A nanobody against a Bacillaceae acylphosphatase

The starting design was a nanobody that sat against several loops and a helix of a Bacillaceae acylphosphatase, using its framework as well as its three CDRs. The structures were computed rather than measured, as was every verdict on whether a mutation helped, hurt or preserved binding.

Target sequence: MECWLMKVYGRVQGVGFRYFTQTEALTLNINGWAKNEDDGTVTVYAIGTASSLEAFLTKVETGPPFAKVKKVTVNKQEEWTNPSTFQIR

Starting nanobody: QVQLVESGGGLVQAGDSLRLSCAASGLTSDNNVLGWFRQAPGREREFVASIEWSGKTHYGTDSVKGRFAISRDNAKNTMYLQMNSLKPEDTAVYYCAALEYYTPTDYKEYWGQGTQVTVSS

Computed backbone of the complex, before any changes:
């Protein structure tokens, strides 16, 4: 189990991105949350197996159809708390 | 020329239903996505729902998914938004949008003029 803190840049707010991300996370057994930030980015906190997190990252990089994802940064966390589900914040 | 024409808006009371339509003429590619956005006064435009040519749907929130249903008729390039259990918070101008792909990386984005939906308390 690993924990990735991702920051998603682009046209990613107001396009259904967080709901898309939650749906994909549930499919891949990823716990965590997604949050719109004041700077226009989305923060995604994701916990799962390394293989599930790699598949999840591919989905985040694609986004829903009206999203335009320019960049995703990934910072792997050394210490983390596992939430029981994937929440939209 | 691509044209998106919304219809079905109006004034209704809380709890009522409305069905919006978007006629999308001039699209020449089967590889397109149709969507609904809405904008209330003083607010940013927000995503409501979209539907791919395949019929795959995306919704903006659980509350919209539980009350709104998007569908499309590919033969007519027309999409619909069935809006049930309407709330005053749903009051907005509703816009039809389209993405038309020519290649995986080459696409155009089109927008309709909007139709007003007003939900009185």

Numbering runs sequentially along each chain, without an antibody scheme. The target's Pro65 lay against the nanobody's Val33, Glu52, His58 and Leu99, and the target's Phe66 against Phe37, Ser50, Ala97 and Leu99. Framework Phe47 made a backbone-to-backbone hydrogen bond with target Gly14 and rested on Val15 and Gly16. The target's helical Tyr19 packed against the nanobody's Tyr59 and Lys65 and was hydrogen-bonded to Asp62 and Lys65. From CDR3, Tyr107 hydrogen-bonded to target Lys68, and Glu109 formed a salt bridge with target Arg11.

The first design combined G35D in CDR1 with S50T and Y59L in CDR2, and was a far poorer predicted binder. In the parent sequence, Gly35 had grazed the target's Phe66, Ser50 had packed against it, and Tyr59 had lain on target Tyr19. The variant could not be placed with confidence. A carboxylate and an extra methyl beside the Phe66 ring were plausible liabilities, but the three effects could not be separated.

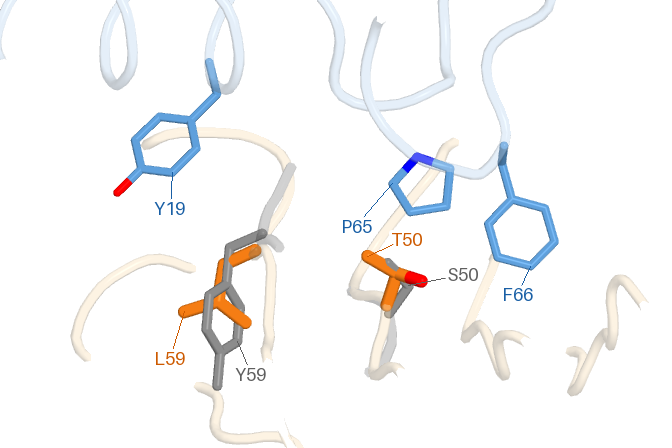
S50T and Y59L laid onto the earlier pose near target Tyr19, Pro65 and Phe66, with old side chains gray, new ones orange and target residues blue. Here and below, any dashes link polar atoms that lie close in one sampled model; the text counts only contacts that most of the models share.

Y107S, in CDR3, left predicted binding about the same. The hydrogen bond to target Lys68 disappeared, and the nanobody took a different pose in which the serine only brushed target Gly16 and Tyr19. The tyrosine seemed dispensable, although the shift complicated the comparison, and it was retained.

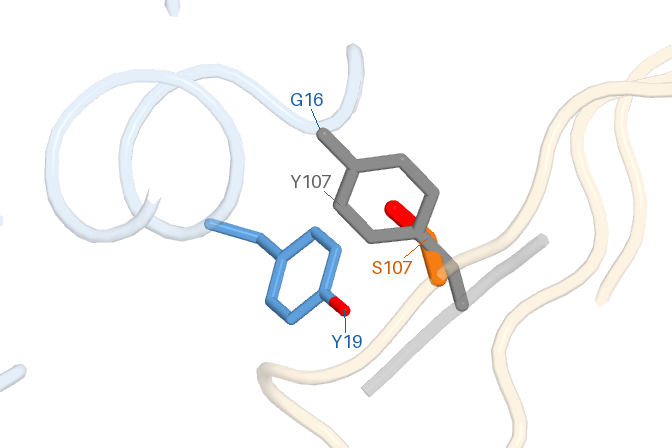
Y107S near target Gly16 and Tyr19, with the old binder laid onto the new pose.

With E52Y in CDR2, the design performed much like the parent sequence in silico. Tyrosine packed on target Pro65 as glutamate had, and the nanobody's His58 picked up target Phe20. Aromatic rings often pair well with proline, but this one brought no net gain and was not kept.

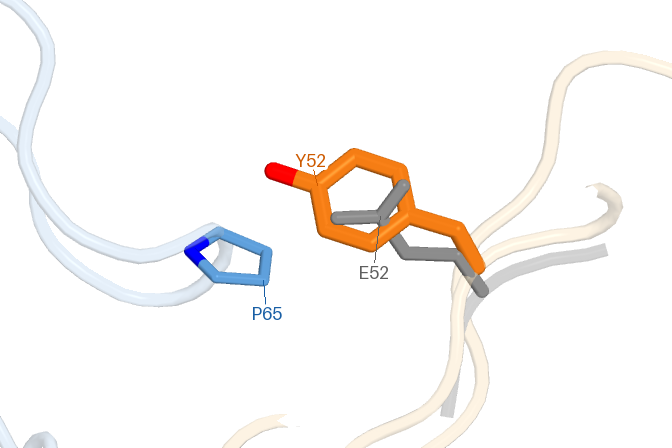
E52Y beside target Pro65.

G35R was predicted to bind far more weakly. Where glycine had just reached the target's Phe66, arginine left no reliable model of the complex. There was probably little room for a long, charged side chain so near the ring.

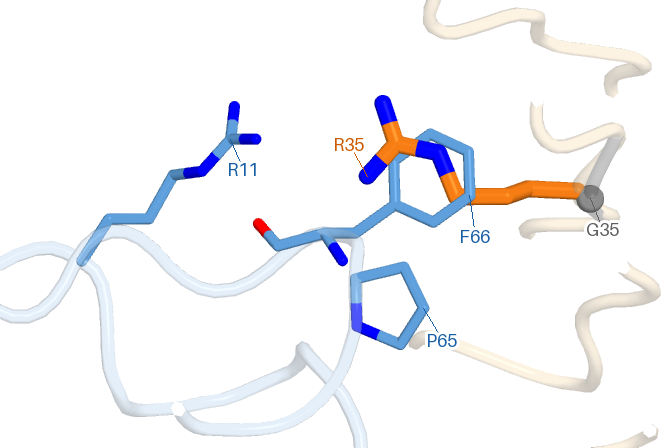
G35R laid onto the earlier pose, with target Arg11, Pro65 and Phe66.

G35F also underperformed badly in silico, again without a trustworthy pose. Phenylalanine would have matched the target's Phe66 chemically, so charge alone could not account for the losses at this position. Every replacement added bulk, suggesting that glycine served by leaving space.

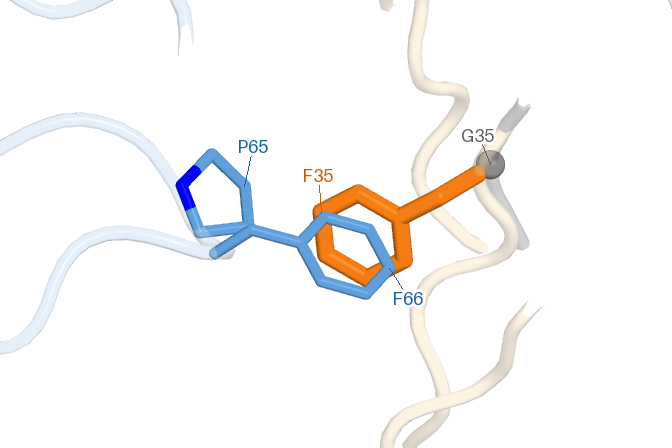
G35F laid onto the earlier pose beside target Pro65 and Phe66.

E52S gave a far better predicted binder and became the parent sequence. Glutamate had packed on target Pro65, whereas serine made no persistent contact, and the hydrogen bond from nanobody Lys65 to target Tyr19 was lost too. The contacts therefore did not explain the gain. Since uncharged but bulky tyrosine had changed little, a small side chain may have let the target's loop settle more comfortably.

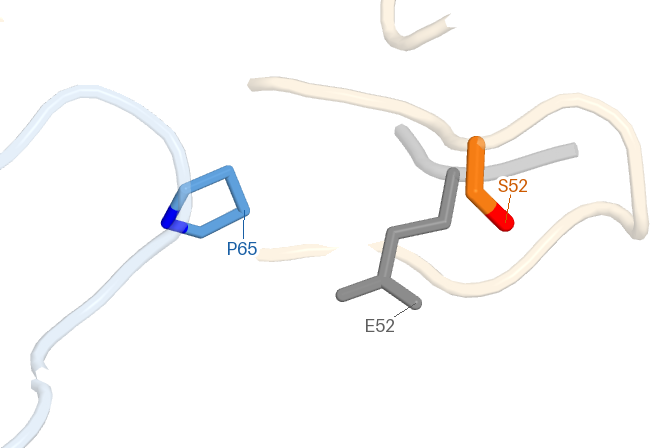
E52S beside target Pro65.

Y102F made no appreciable difference to predicted binding and was set aside. Neither ring at this CDR3 position held a contact with the target, so the hydroxyl had no evident role in the interface.

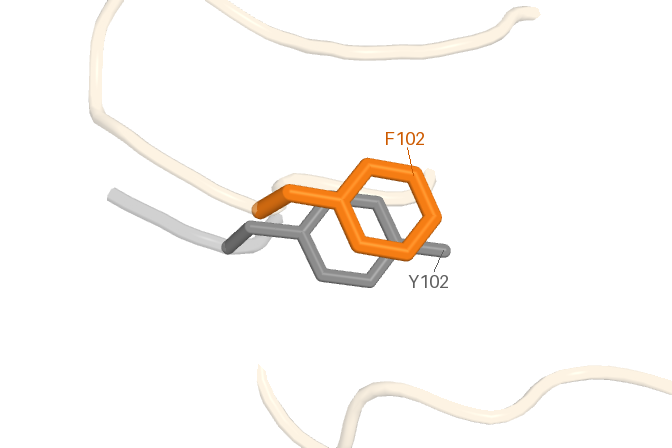
Y102F, with no target residue close enough to draw.

The design carrying S50N, Y59F and Y107W was predicted to bind much more weakly. Ser50 had packed on target Phe66, but asparagine met Pro65 instead. Phe59 skimmed target Tyr19 and Trp107 lay on target Lys68, just as the tyrosines now did in the parent sequence. Nanobody Lys65 regained its hydrogen bond to Tyr19, while Phe47 lost its backbone bond to target Gly14. The larger amide at position 50 may have disturbed the seating, though it was not tested alone.

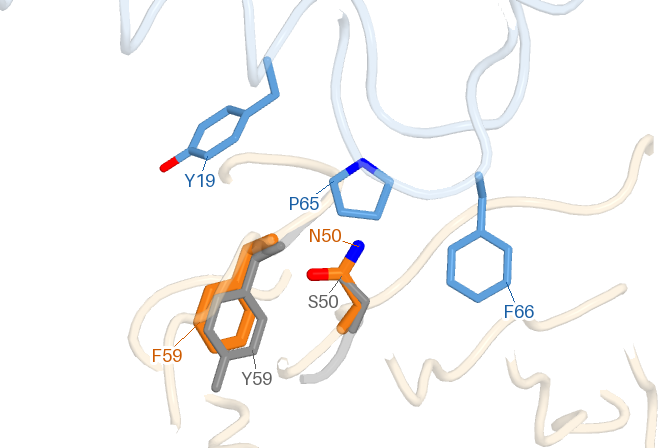
S50N and Y59F with target Tyr19, Pro65 and Phe66.

H58W, in CDR2, outperformed the parent sequence in silico and was carried forward. Histidine had packed on the target's Phe20 and Pro65; tryptophan gave up Phe20 and covered Pro64 and Pro65. The broad indole face probably made a better partner for two consecutive proline rings.

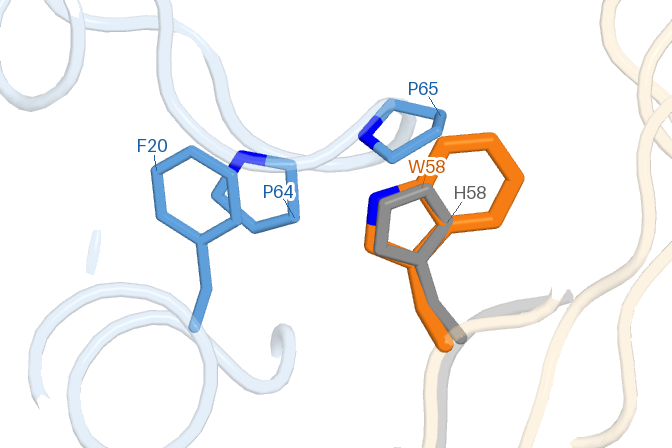
H58W with target Phe20, Pro64 and Pro65.

Together, Y59I, L99R and Y107H produced a much poorer predicted binder. Ile59 packed on target Tyr19 more closely than tyrosine had, but the nanobody's Asp62 lost its hydrogen bond there, and His107 let go of a light contact with target Lys68. Arg99 kept leucine's packing on target Pro65 and Phe66 and added hydrogen bonds to the backbone of Pro65 and Ala67. It also brought a positive charge close to target Arg11, a plausible cost that these combined mutations could not establish.

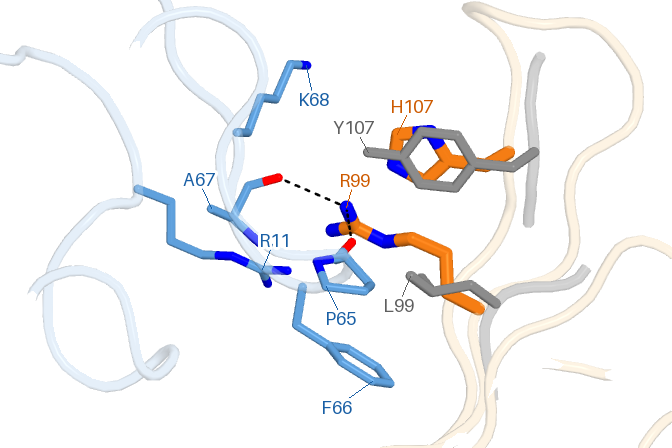
L99R and Y107H with target Arg11, Pro65, Phe66, Ala67 and Lys68.

L34Y, W58L and L99M, made in one design, underperformed by a wide margin in silico. CDR1 position 34 only grazed target Phe66 before and after. Leu58 left the target's proline pair for Phe20, and Met99 kept Phe66 but lost Pro65. The nanobody's Phe47 also lost its backbone bond to target Gly14, and its Asp62 came away from Tyr19. Thinner coverage of the prolines may have loosened the whole interface, though no single mutation could be blamed.

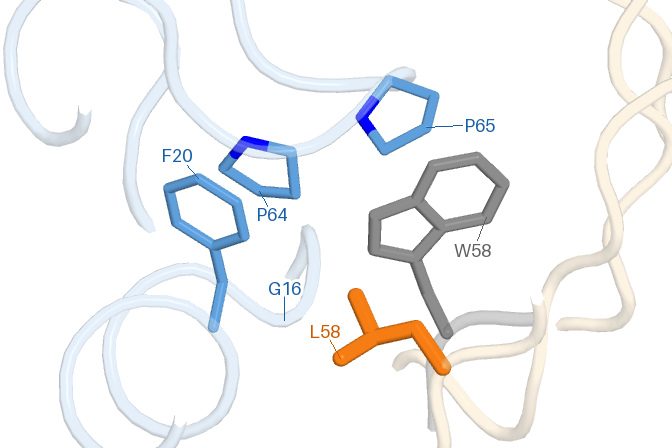
W58L with target Gly16, Phe20, Pro64 and Pro65.

V33L, in CDR1, was predicted to bind far more weakly. Valine had packed on target Pro65, while leucine yielded no dependable pose. Both are hydrophobic, so the extra length or different branching was the likely problem.

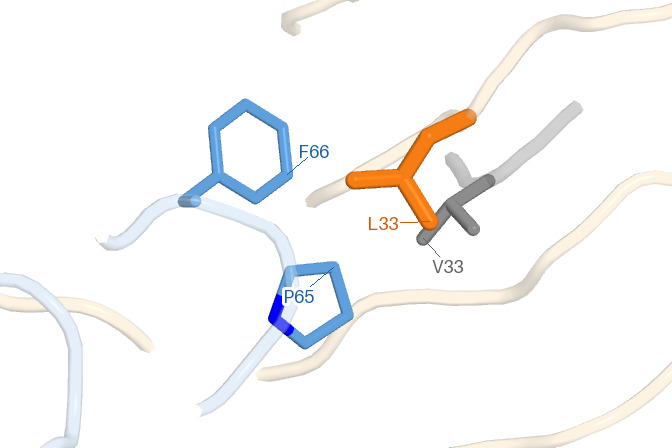
V33L laid onto the earlier pose beside target Pro65 and Phe66.

Predicted binding was essentially unchanged by E100D, which was not adopted at this point. The mutation shortened a CDR3 side chain while preserving its charge, and neither acid engaged the target steadily.

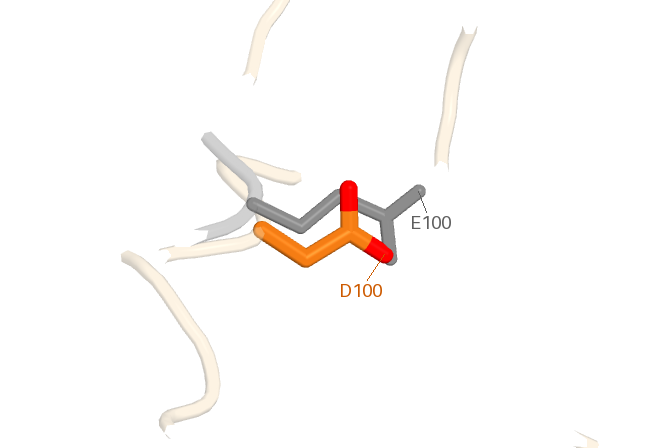
E100D, with no target residue near enough to show.

Combining W53R in CDR2 with E100D and K108N in CDR3 gave a better predicted binder, and all three entered the parent sequence. None of these positions had a lasting target contact before or after, so the reason was not visible at the interface. E100D alone had been neutral, which pointed to the other mutations or to the combination, perhaps acting through loop conformation.

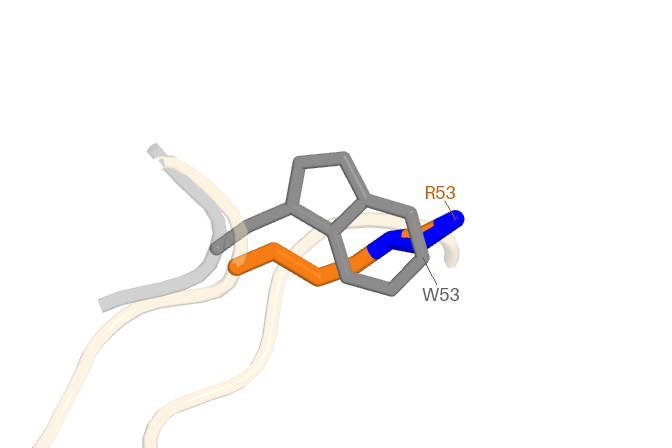
W53R, with no target residue within drawing range.

Y107E performed on a par with the parent sequence in silico and was not kept. Tyrosine's packing against target Lys68 became a salt bridge. Such a pair must pay for displacing water from both charges, which may have cancelled its benefit.

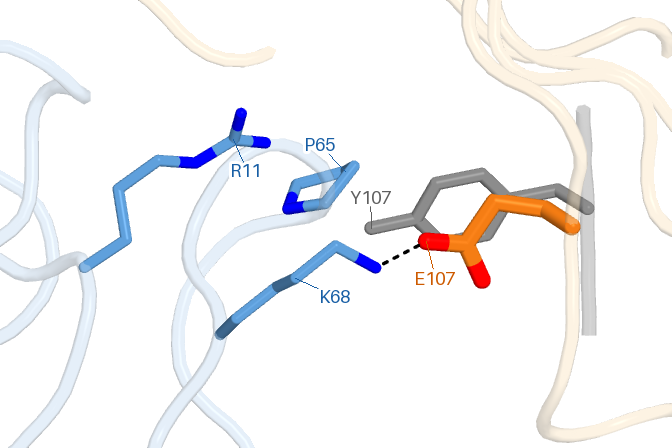
Y107E with target Arg11, Pro65 and Lys68.

L99I was a poorer predicted binder, and leucine stayed. Both isomers packed on target Pro65 and Phe66, so the contacts did not distinguish them. Branching nearer the backbone may have spoiled the fit or strained CDR3.

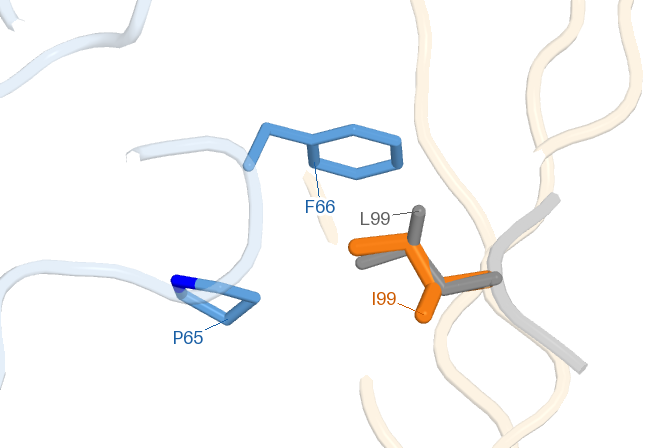
L99I against target Pro65 and Phe66.

Y101F neither raised nor lowered predicted binding appreciably and was left out. This CDR3 tyrosine had only just reached target Pro65, and phenylalanine made no steady contact, suggesting that the light touch had contributed little.

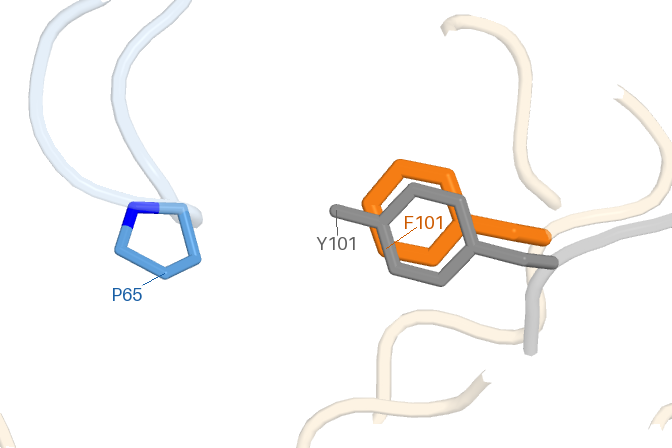
Y101F near target Pro65.

The best design overall carried E52S, W53R, H58W, E100D and K108N. It was a far better predicted binder than the starting nanobody, with a confidently modelled interface.

Final nanobody: QVQLVESGGGLVQAGDSLRLSCAASGLTSDNNVLGWFRQAPGREREFVASISRSGKTWYGTDSVKGRFAISRDNAKNTMYLQMNSLKPEDTAVYYCAALDYYTPTDYNEYWGQGTQVTVSS

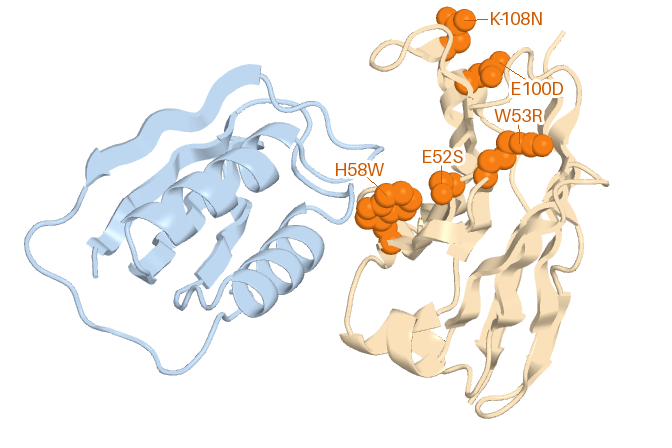
The final complex, with the target pale blue, the nanobody pale orange and side chains that differ from the start as orange spheres.

Against this target, the predictions favored a close, largely nonpolar fit around its Pro64, Pro65 and Phe66. On the nanobody, that meant a broad aromatic at 58 over the prolines, valine at 33, leucine at 99, and Phe37, Ser50 and Ala97 around the phenylalanine, with glycine at 35 and a small serine at 52 apparently leaving room. The best model also retained Phe47 on the target's Gly14 to Gly16 loop, Asp62 and Lys65 on target Tyr19, and Glu109 paired with target Arg11, though these nanobody residues were never mutated. Position 107, beside target Lys68, tolerated quite different side chains, and conservative changes at 100 to 102 mattered little. The predictions argued against bulk at 35, against even modest reshaping at 33 or 99 and, less certainly, against a larger residue at 50 or a positive charge near target Arg11.